Designing a minibinder against a TraR/DksA family regulator

A valine on one of the target's helices sits at the heart of this binding site, a nonpolar side chain with a methionine beside it and charged residues nearby. The target is a TraR/DksA family transcriptional regulator from Gammaproteobacteria, possibly a single domain of it, and the binder is a helical miniprotein of 77 residues.

The target sequence is: MTLYEDIKRQLQAKQMELEQRLSRLKRDAVKPTSRDWSEQAQERENDEVVDALGNETLSELIKVQRALTRIDNEEYLFCSHCGQEIAPARLKVMPYTDLCIQCAEQLSG

The starting binder is: SPRVDAAVRRIGDLGGSTDPADIERAYAASAIVAGEFPGDRVVQDLLERFRRDRGDRDVLERLMIAIARALDEQERQ

Predicted structure:
Amino acid sequence: MTLYEDIKRQLQAKQMELEQRLSRLKRDAVKPTSRDWSEQAQERENDEVVDALGNETLSELIKVQRALTRIDNEEYLFCSHCGQEIAPARLKVMPYTDLCIQCAEQLSG
Amino acid sequence: SPRVDAAVRRIGDLGGSTDPADIERAYAASAIVAGEFPGDRVVQDLLERFRRDRGDRDVLERLMIAIARALDEQERQ
Repeated sequence: MTLYEDIKRQLQAKQMELEQRLSRLKRDAVKPTSRDWSEQAQERENDEVVDALGNETLSELIKVQRALTRIDNEEYLFCSHCGQEIAPARLKVMPYTDLCIQCAEQLSG
Repeated sequence: SPRVDAAVRRIGDLGGSTDPADIERAYAASAIVAGEFPGDRVVQDLLERFRRDRGDRDVLERLMIAIARALDEQERQ
């Protein structure tokens, strides 16, 4: 089994997990509001925390989906900036990356 | 080693998450992998910084980069 097949399986499982997490967060975000003002203020604060967690989860899901698309297009192994191969160890530790170490350092400045 | 390989996979799986439970698991996995490089002061210093501030995403990213570099160098030898 190749490195790509293991990482692809891992990313597909992660995609399902993130989709389930988003579904749970959306249900929590639409719960009925409380009947008094102080509880309503606390619920708004909790809604802001839930919204932030949803945004973070969606951001991660987009990264996972992009990585899977790159695998399907046979681009995953190659730096999107310079075209050189990305080290396998880097892909194992940072499966969402699309840059080799040299370009990542150069572009981050 | 299967234990180190599983930990590497776990870092990759959890390193992008901001969920506090996932961050704690990413720290534990990072410590396992970092144990293979006890003389790598960059890895060890970043692991200690991450231990002190689990919310520091920049430190976690730097730790992942340092671990990836150490693993790549090990494979080349």

Every structure here, and every verdict on whether a change strengthens, weakens or maintains binding, comes from computation rather than measurement.

In the starting model, the binder's fourth helix lies across that valine, target Val93. Binder Met64 packs against target Val93 and Met94, and binder Ala68 against Arg90 and Val93. From the same helix, Arg69 and Glu75 form salt bridges with target Glu105 and Lys92, respectively. The binder's first helix meets target Gln10, Lys14 and Lys92, and the following loop reaches Glu56 and Glu60. Each mutant is made from, and compared with, the best design so far, which we call the parent sequence.

1. What happens with Leu71Phe, in the binder's fourth helix? The change is predicted to be harmful. Leu71 only grazes target Ala89 and Val93, and with phenylalanine the binder can no longer be placed on the target with confidence. A light contact may not mean there is room for a rigid ring.

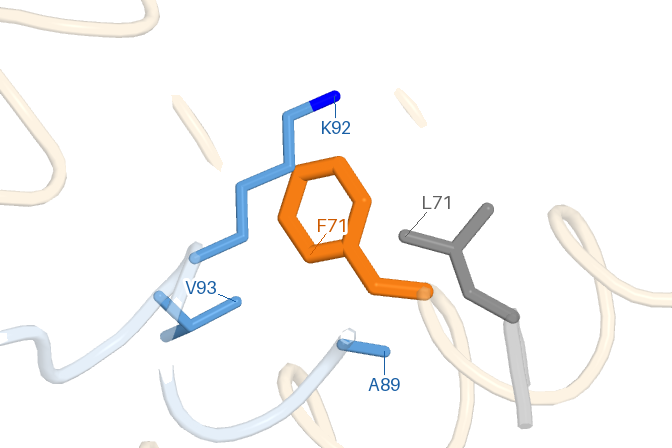
Leu71Phe is shown near target Ala89, Lys92 and Val93, with the old side chain in gray, the new one in orange and target residues in blue. Only one of the repeated predictions is pictured each time, with dashes for its possible hydrogen bonds; the text goes by what most predictions agree on, which may be fewer bonds.

2. What about a charge at the same position, Leu71Lys? This is predicted to be very harmful, and no reliable complex emerges. Lysine would put a positive charge beside nonpolar target Ala89 and Val93, which offer nothing to replace its surrounding water. Taken together, the two mutants suggest that leucine suits this spot in both shape and chemistry.

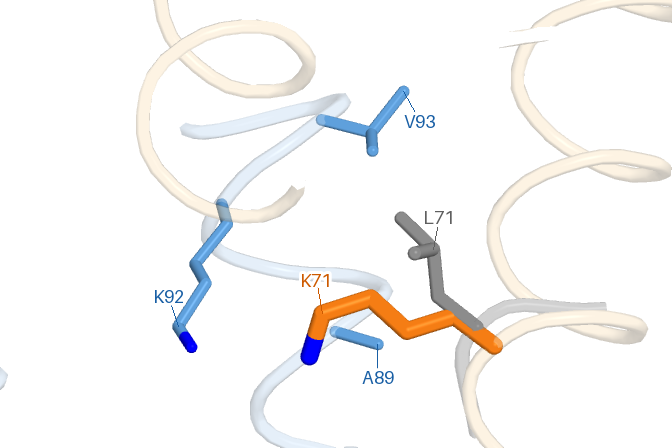
Leu71Lys, laid onto the parent's pose, is shown with target Ala89, Lys92 and Val93.

3. How does Glu75Gln, farther along that helix, fare? The prediction is that it does harm. Glu75 forms a salt bridge with target Lys92, whereas the mutant's placement is uncertain. Glutamine is nearly the same size and can still make hydrogen bonds, so the missing negative charge is the likely cause.

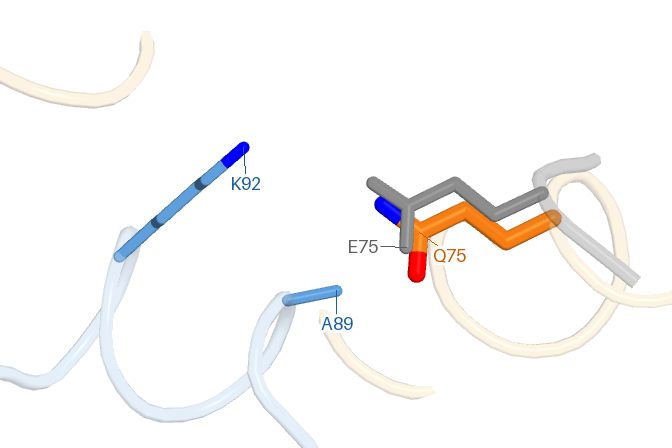
Glu75Gln is shown beside target Ala89 and Lys92.

4. What does Gly16Leu do in the loop after the first helix? It is predicted to be helpful. Glycine, with no side chain, hardly reaches target Glu60 and Tyr96, while leucine packs against both and against Lys63. Glutamate and lysine have hydrocarbon stems below their charged tips, and these probably join the tyrosine ring in offering a surface that leucine can cover. Leu16 becomes part of the parent sequence.

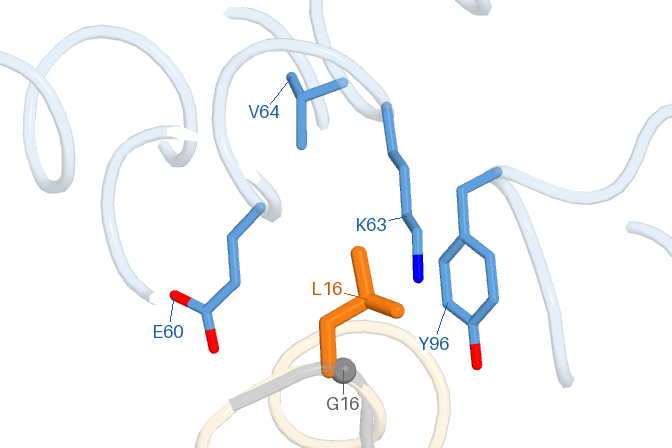
Gly16Leu is shown with target Glu60, Lys63, Val64 and Tyr96.

5. And Gly35Ala, in the second helix? It is predicted to be harmless, with no clear gain. Neither residue keeps any contact with the target. Alanine generally favors a helix more than glycine does, and elsewhere binder Asp22 no longer lies near the similarly charged target Glu17, but neither effect seems to count for much. The parent sequence keeps glycine.

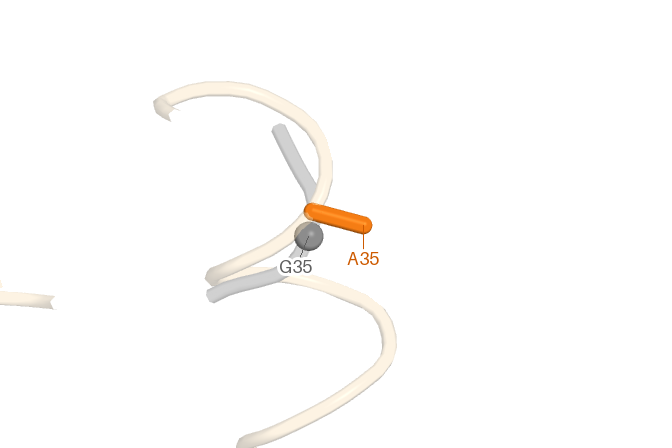
Gly35Ala is shown with no target residue near enough to draw.

6. What follows from Ala68Tyr, in the fourth helix? The predicted effect is severely harmful. Alanine's methyl group rests against target Arg90 and Val93, and the tyrosine mutant finds no convincing way to dock. The helix probably lies so close to the target here that a large ring would force the surfaces apart.

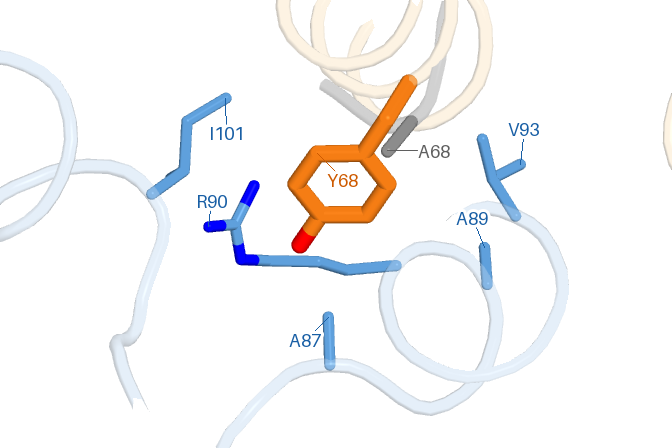
Ala68Tyr is shown among target Ala87, Ala89, Arg90, Val93 and Ile101.

7. Suppose Gly12Tyr in the first helix comes with Met64Lys and Arg69Lys in the fourth? The set is predicted to be very harmful and leaves the binding arrangement unresolved. In the parent, Gly12 skims target Gln10, Lys92, Val93, Pro95 and Tyr96, Met64 covers Val93 and Met94, and Arg69 pairs with Glu105. Crowding by tyrosine, a charge on the nonpolar patch and a shorter reach to the glutamate are all plausible, but we cannot separate them.

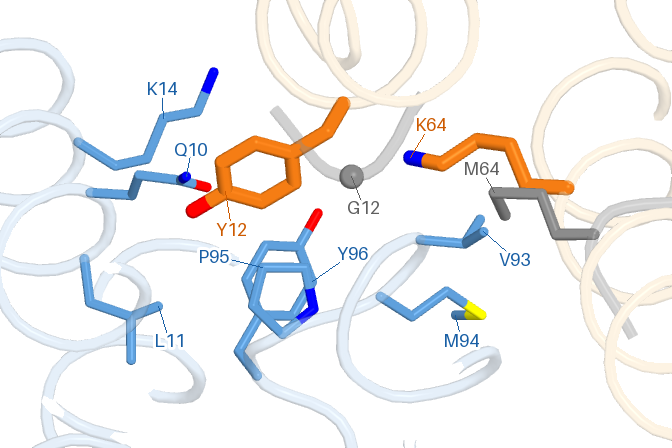
Gly12Tyr and Met64Lys are shown with target residues including Gln10, Val93, Met94 and Tyr96.

8. Does Asp72Val, in the fourth helix, make a difference? It does, and the difference is predicted to be harmful. Both side chains pack against target Ala87, so the contacts do not explain the result. Perhaps the position prefers a polar residue, or valine's branching near the backbone suits the helix poorly.

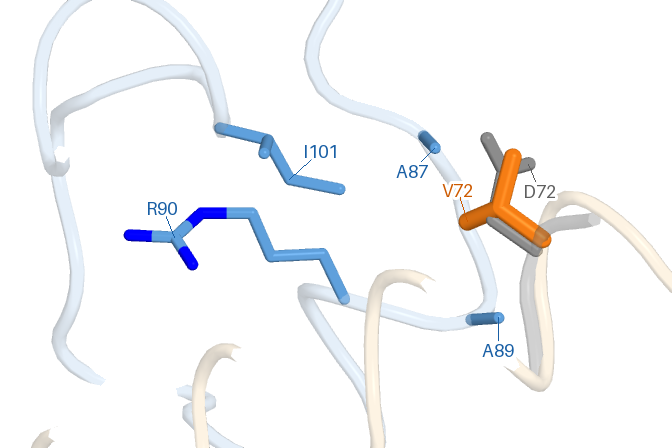
Asp72Val is shown with target Ala87, Ala89, Arg90 and Ile101.

9. Back in the loop, what comes of Ser17Tyr? It is predicted to be strongly harmful. Ser17 has a backbone hydrogen bond with target Glu60, and the mutant yields no trustworthy model of the complex. Such a bond can in principle survive a new side chain, so tyrosine's bulk may be displacing the loop itself.

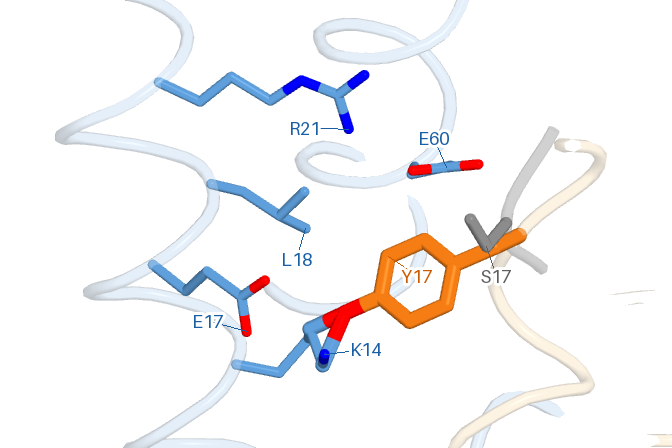
Ser17Tyr is shown near target Lys14, Glu17, Leu18, Arg21 and Glu60.

10. What if Asp13Glu in the first helix joins Leu16Met and Thr18Lys in the loop? Together they are predicted to be harmful. Position 13 trades its backbone hydrogen bond with target Lys14 for packing against Gln10, and neither it nor binder Asp22 remains close to target Glu17. Met16 keeps leucine's partners, and Lys18 adds a salt bridge to its packing against target Glu56, though threonine's backbone bond with Glu60 is gone. No single change can be blamed, but notice that better charge pairing does not guarantee a better design.

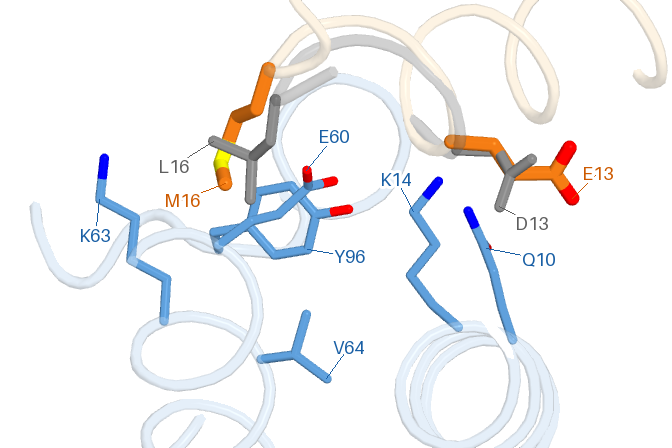
Leu16Met and Asp13Glu are shown with target Gln10, Lys14, Glu60, Lys63, Val64 and Tyr96.

11. How does Thr18Lys behave alongside Pro2Met in the first helix and Ile67Leu in the fourth? This mutant is predicted to be highly harmful, and its position on the target is in doubt. In the parent, Pro2 has no lasting target contact, Thr18 engages Glu56 and Glu60, and Ile67 brushes Val93. Both mutants carrying Lys18 lose ground, which makes it a suspect, although neither isolates it.

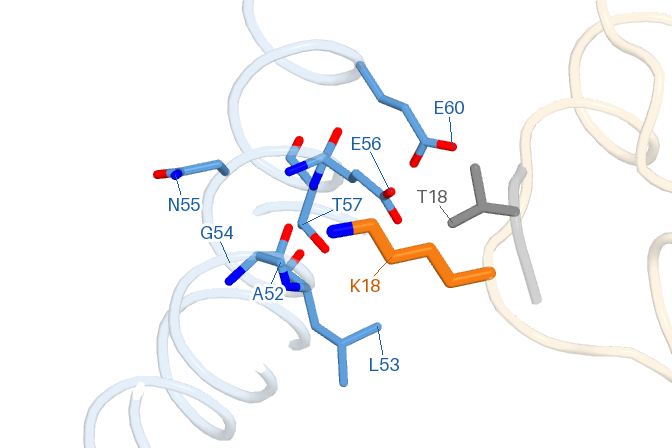
Thr18Lys, superimposed on the parent's pose, is shown with target residues including Glu56, Thr57 and Glu60.

12. What of Asp13Asn by itself, in the first helix? The prediction is harmless, about level with the parent sequence. Asparagine keeps the backbone hydrogen bond with target Lys14, adds packing against Gln10 and removes a negative charge near Glu17. That repulsion therefore seems to cost little, perhaps because water screens it. The change is not carried forward.

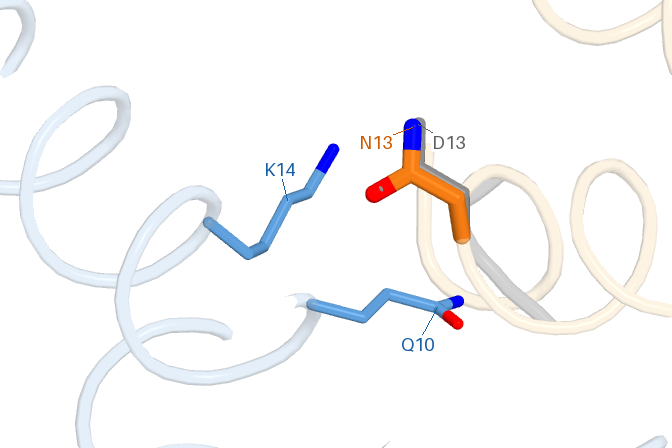
Asp13Asn is shown beside target Gln10 and Lys14.

13. Where does Met64Val, in the fourth helix, leave the design? It is predicted to be harmful. Valine still meets target Val93 and Met94, but binder Ala68 loses its contact with Val93 while binder Ile11 gains one. The shorter, branched side chain may make the helices settle differently over the patch, so a change can keep its own partners and still disturb its neighbors.

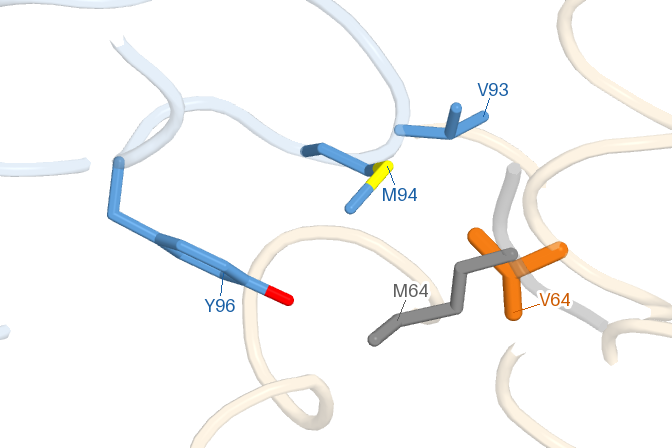
Met64Val is shown with target Val93, Met94 and Tyr96.

14. What do Ile67Tyr, Ala68Leu and Asp72Ile do together in that helix? They are predicted to be very harmful, with no dependable bound structure. In the parent, Ile67 lightly touches target Val93, Ala68 fits against Arg90 and Val93, and Asp72 rests on Ala87. Crowding at position 68 would agree with Ala68Tyr, and a penalty at 72 with Asp72Val, but their shares are unknown.

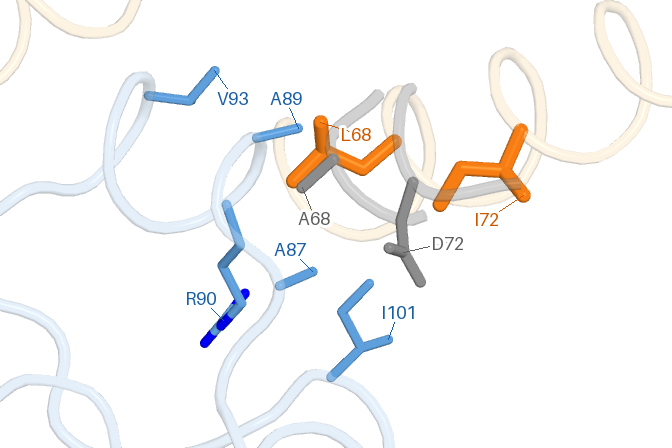
Ala68Leu and Asp72Ile are shown among target Ala87, Ala89, Arg90, Val93 and Ile101.

15. How does the first helix take Arg9Asn? A large harmful effect is predicted. Arg9 has a backbone hydrogen bond with target Gln10, and the mutant cannot be docked with any certainty. That contact alone does not account for so large a loss. Asparagine is a much poorer helix former than arginine, so it may unsettle this part of the binder.

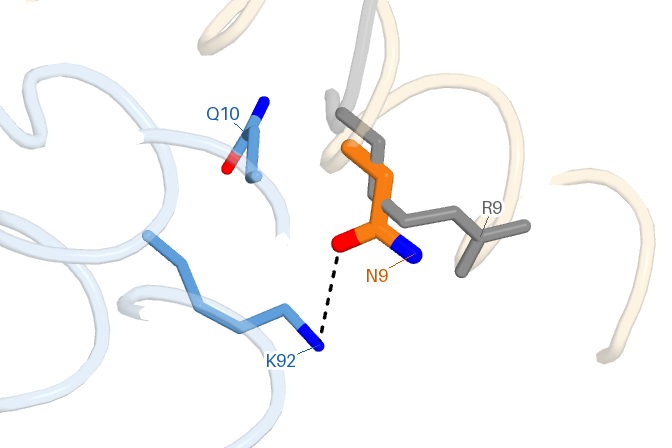
Arg9Asn is shown near target Gln10 and Lys92.

16. What happens when Pro2Met and Gly35Ala, in the first two helices, come with Asp19Ile in the loop? The combination is predicted to be very helpful. Positions 2 and 35 make no steady target contact before or after. Asp19 makes none either, and Ile19 only just reaches target Arg21. Binder Asp22 is no longer close to target Glu17, but Gly35Ala alone does that without benefit. The contacts thus leave the gain largely unexplained; the binder's own folding may matter, and no one change can take the credit. All three enter the parent sequence.

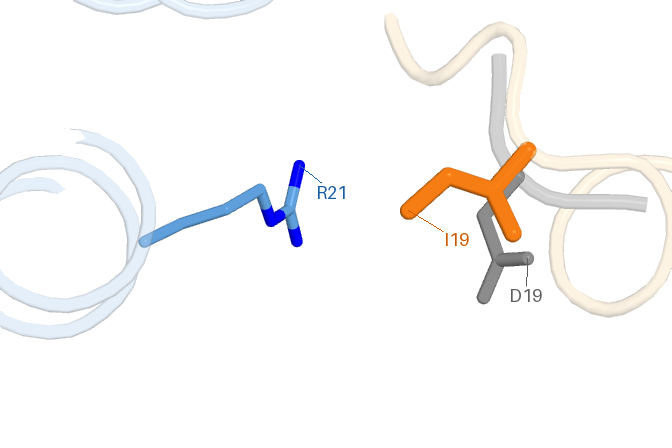
Asp19Ile is shown beside target Arg21.

17. On this new parent sequence, what is the effect of Asp72His in the fourth helix? It is predicted to be harmless, without clear benefit. Histidine keeps the packing against target Ala87 and adds Ile101, while binder Arg9 gains packing against target Gln10. Set beside Asp72Val, this suggests that a negative charge is unnecessary here, though polarity or shape may matter. Aspartate stays.

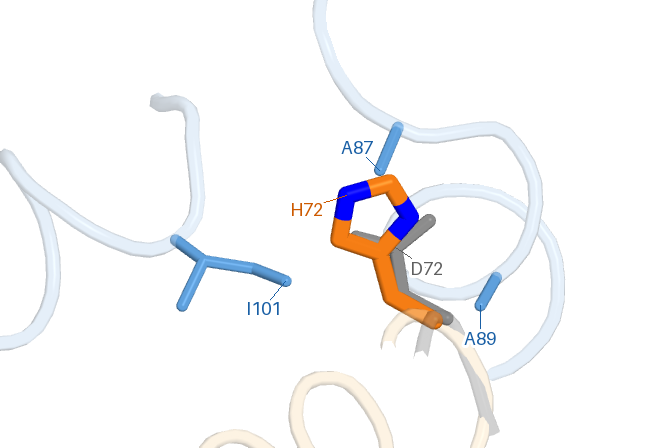
Asp72His is shown with target Ala87, Ala89 and Ile101.

18. And if Gly15Ser, at the end of the first helix, accompanies Leu16Glu in the loop and Asp72Leu in the fourth helix? The result is predicted to be severely harmful, and the model settles on no clear complex. In the parent, Gly15 grazes target Tyr96, Leu16 packs against Glu60, Lys63 and Tyr96, and Asp72 meets Ala87. Glutamate would replace leucine's nonpolar surface with a negative charge beside target Glu60. That is a plausible cause, though either of the other changes could contribute.

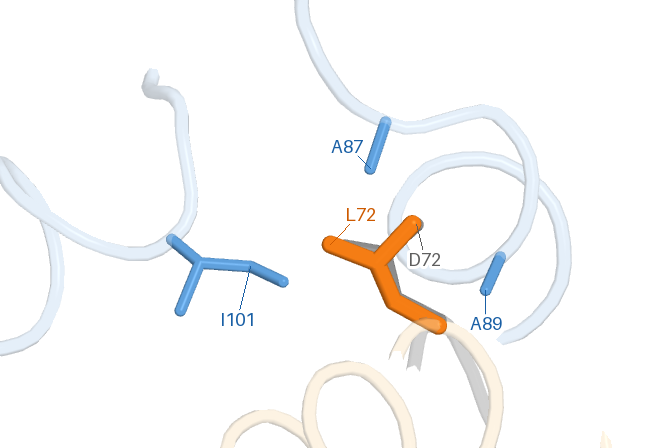
Asp72Leu, laid onto the parent's pose, is shown with target Ala87, Ala89 and Ile101.

19. What does the loop change Leu16Met do alone? It is predicted to be harmful. Methionine packs against target Glu60, Lys63 and Tyr96 just as leucine does, and binder Ile19 even packs more fully against target Arg21, so the contacts give no explanation. Leucine's compact, branched shape may fit better, with less flexibility to give up on binding. The parent sequence keeps Leu16.

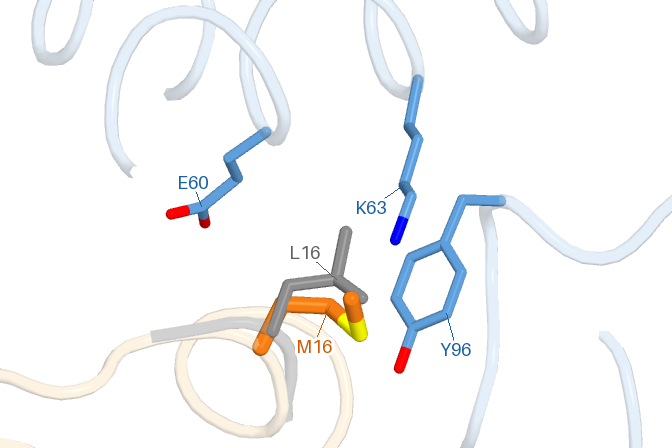
Leu16Met is shown with target Glu60, Lys63 and Tyr96.

The best design overall is mutant 16, which carries Pro2Met, Gly16Leu, Asp19Ile and Gly35Ala. It is predicted to be far better than the starting binder, and its interface is modelled with confidence.

Its sequence is: SMRVDAAVRRIGDLGLSTIPADIERAYAASAIVAAEFPGDRVVQDLLERFRRDRGDRDVLERLMIAIARALDEQERQ

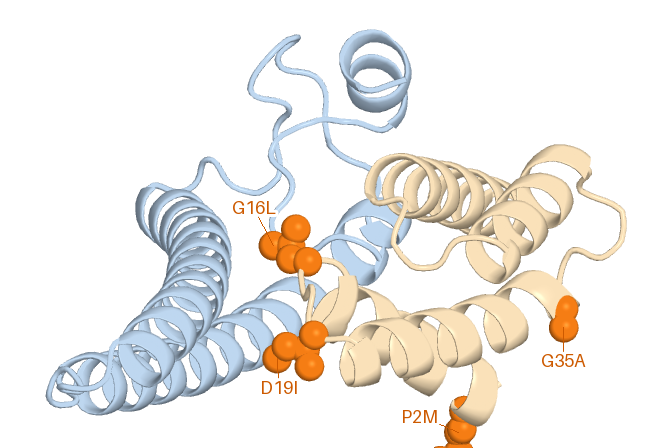
The whole final complex is shown with the target in pale blue, the binder in pale orange and the side chains that differ from the start as orange spheres.

So what does this target want from a binder? The predictions favor a closely fitted nonpolar cover for target Val93 and Met94, built from binder Val8, a long, flexible Met64 and a small Ala68. In the final model, binder Ile65 extends the packing to target Ala104, and binder Ala68 and Arg69 reach target Ile101. Salt bridges flank this patch, joining binder Glu75 to target Lys92 and binder Arg69 to target Glu105, although only the first is tested by a single change.

In the binder's loop, the predictions favor leucine at position 16, against target Glu60, Lys63 and Tyr96, followed by the small, polar Ser17 and Thr18, with the threonine hydrogen bonded to target Glu56. In the first helix they favor keeping Arg9 and accept aspartate or asparagine at 13. Position 72 tolerates aspartate or histidine. Met2, Ile19 and Ala35 are favored as a group, for reasons that remain unclear.

The predictions disfavor aromatic bulk at binder positions 17, 68 and 71, lysine at 71, valine at 64 or 72, asparagine at 9 and loss of the charge at 75. At position 16, even methionine is predicted to be a poorer choice than leucine.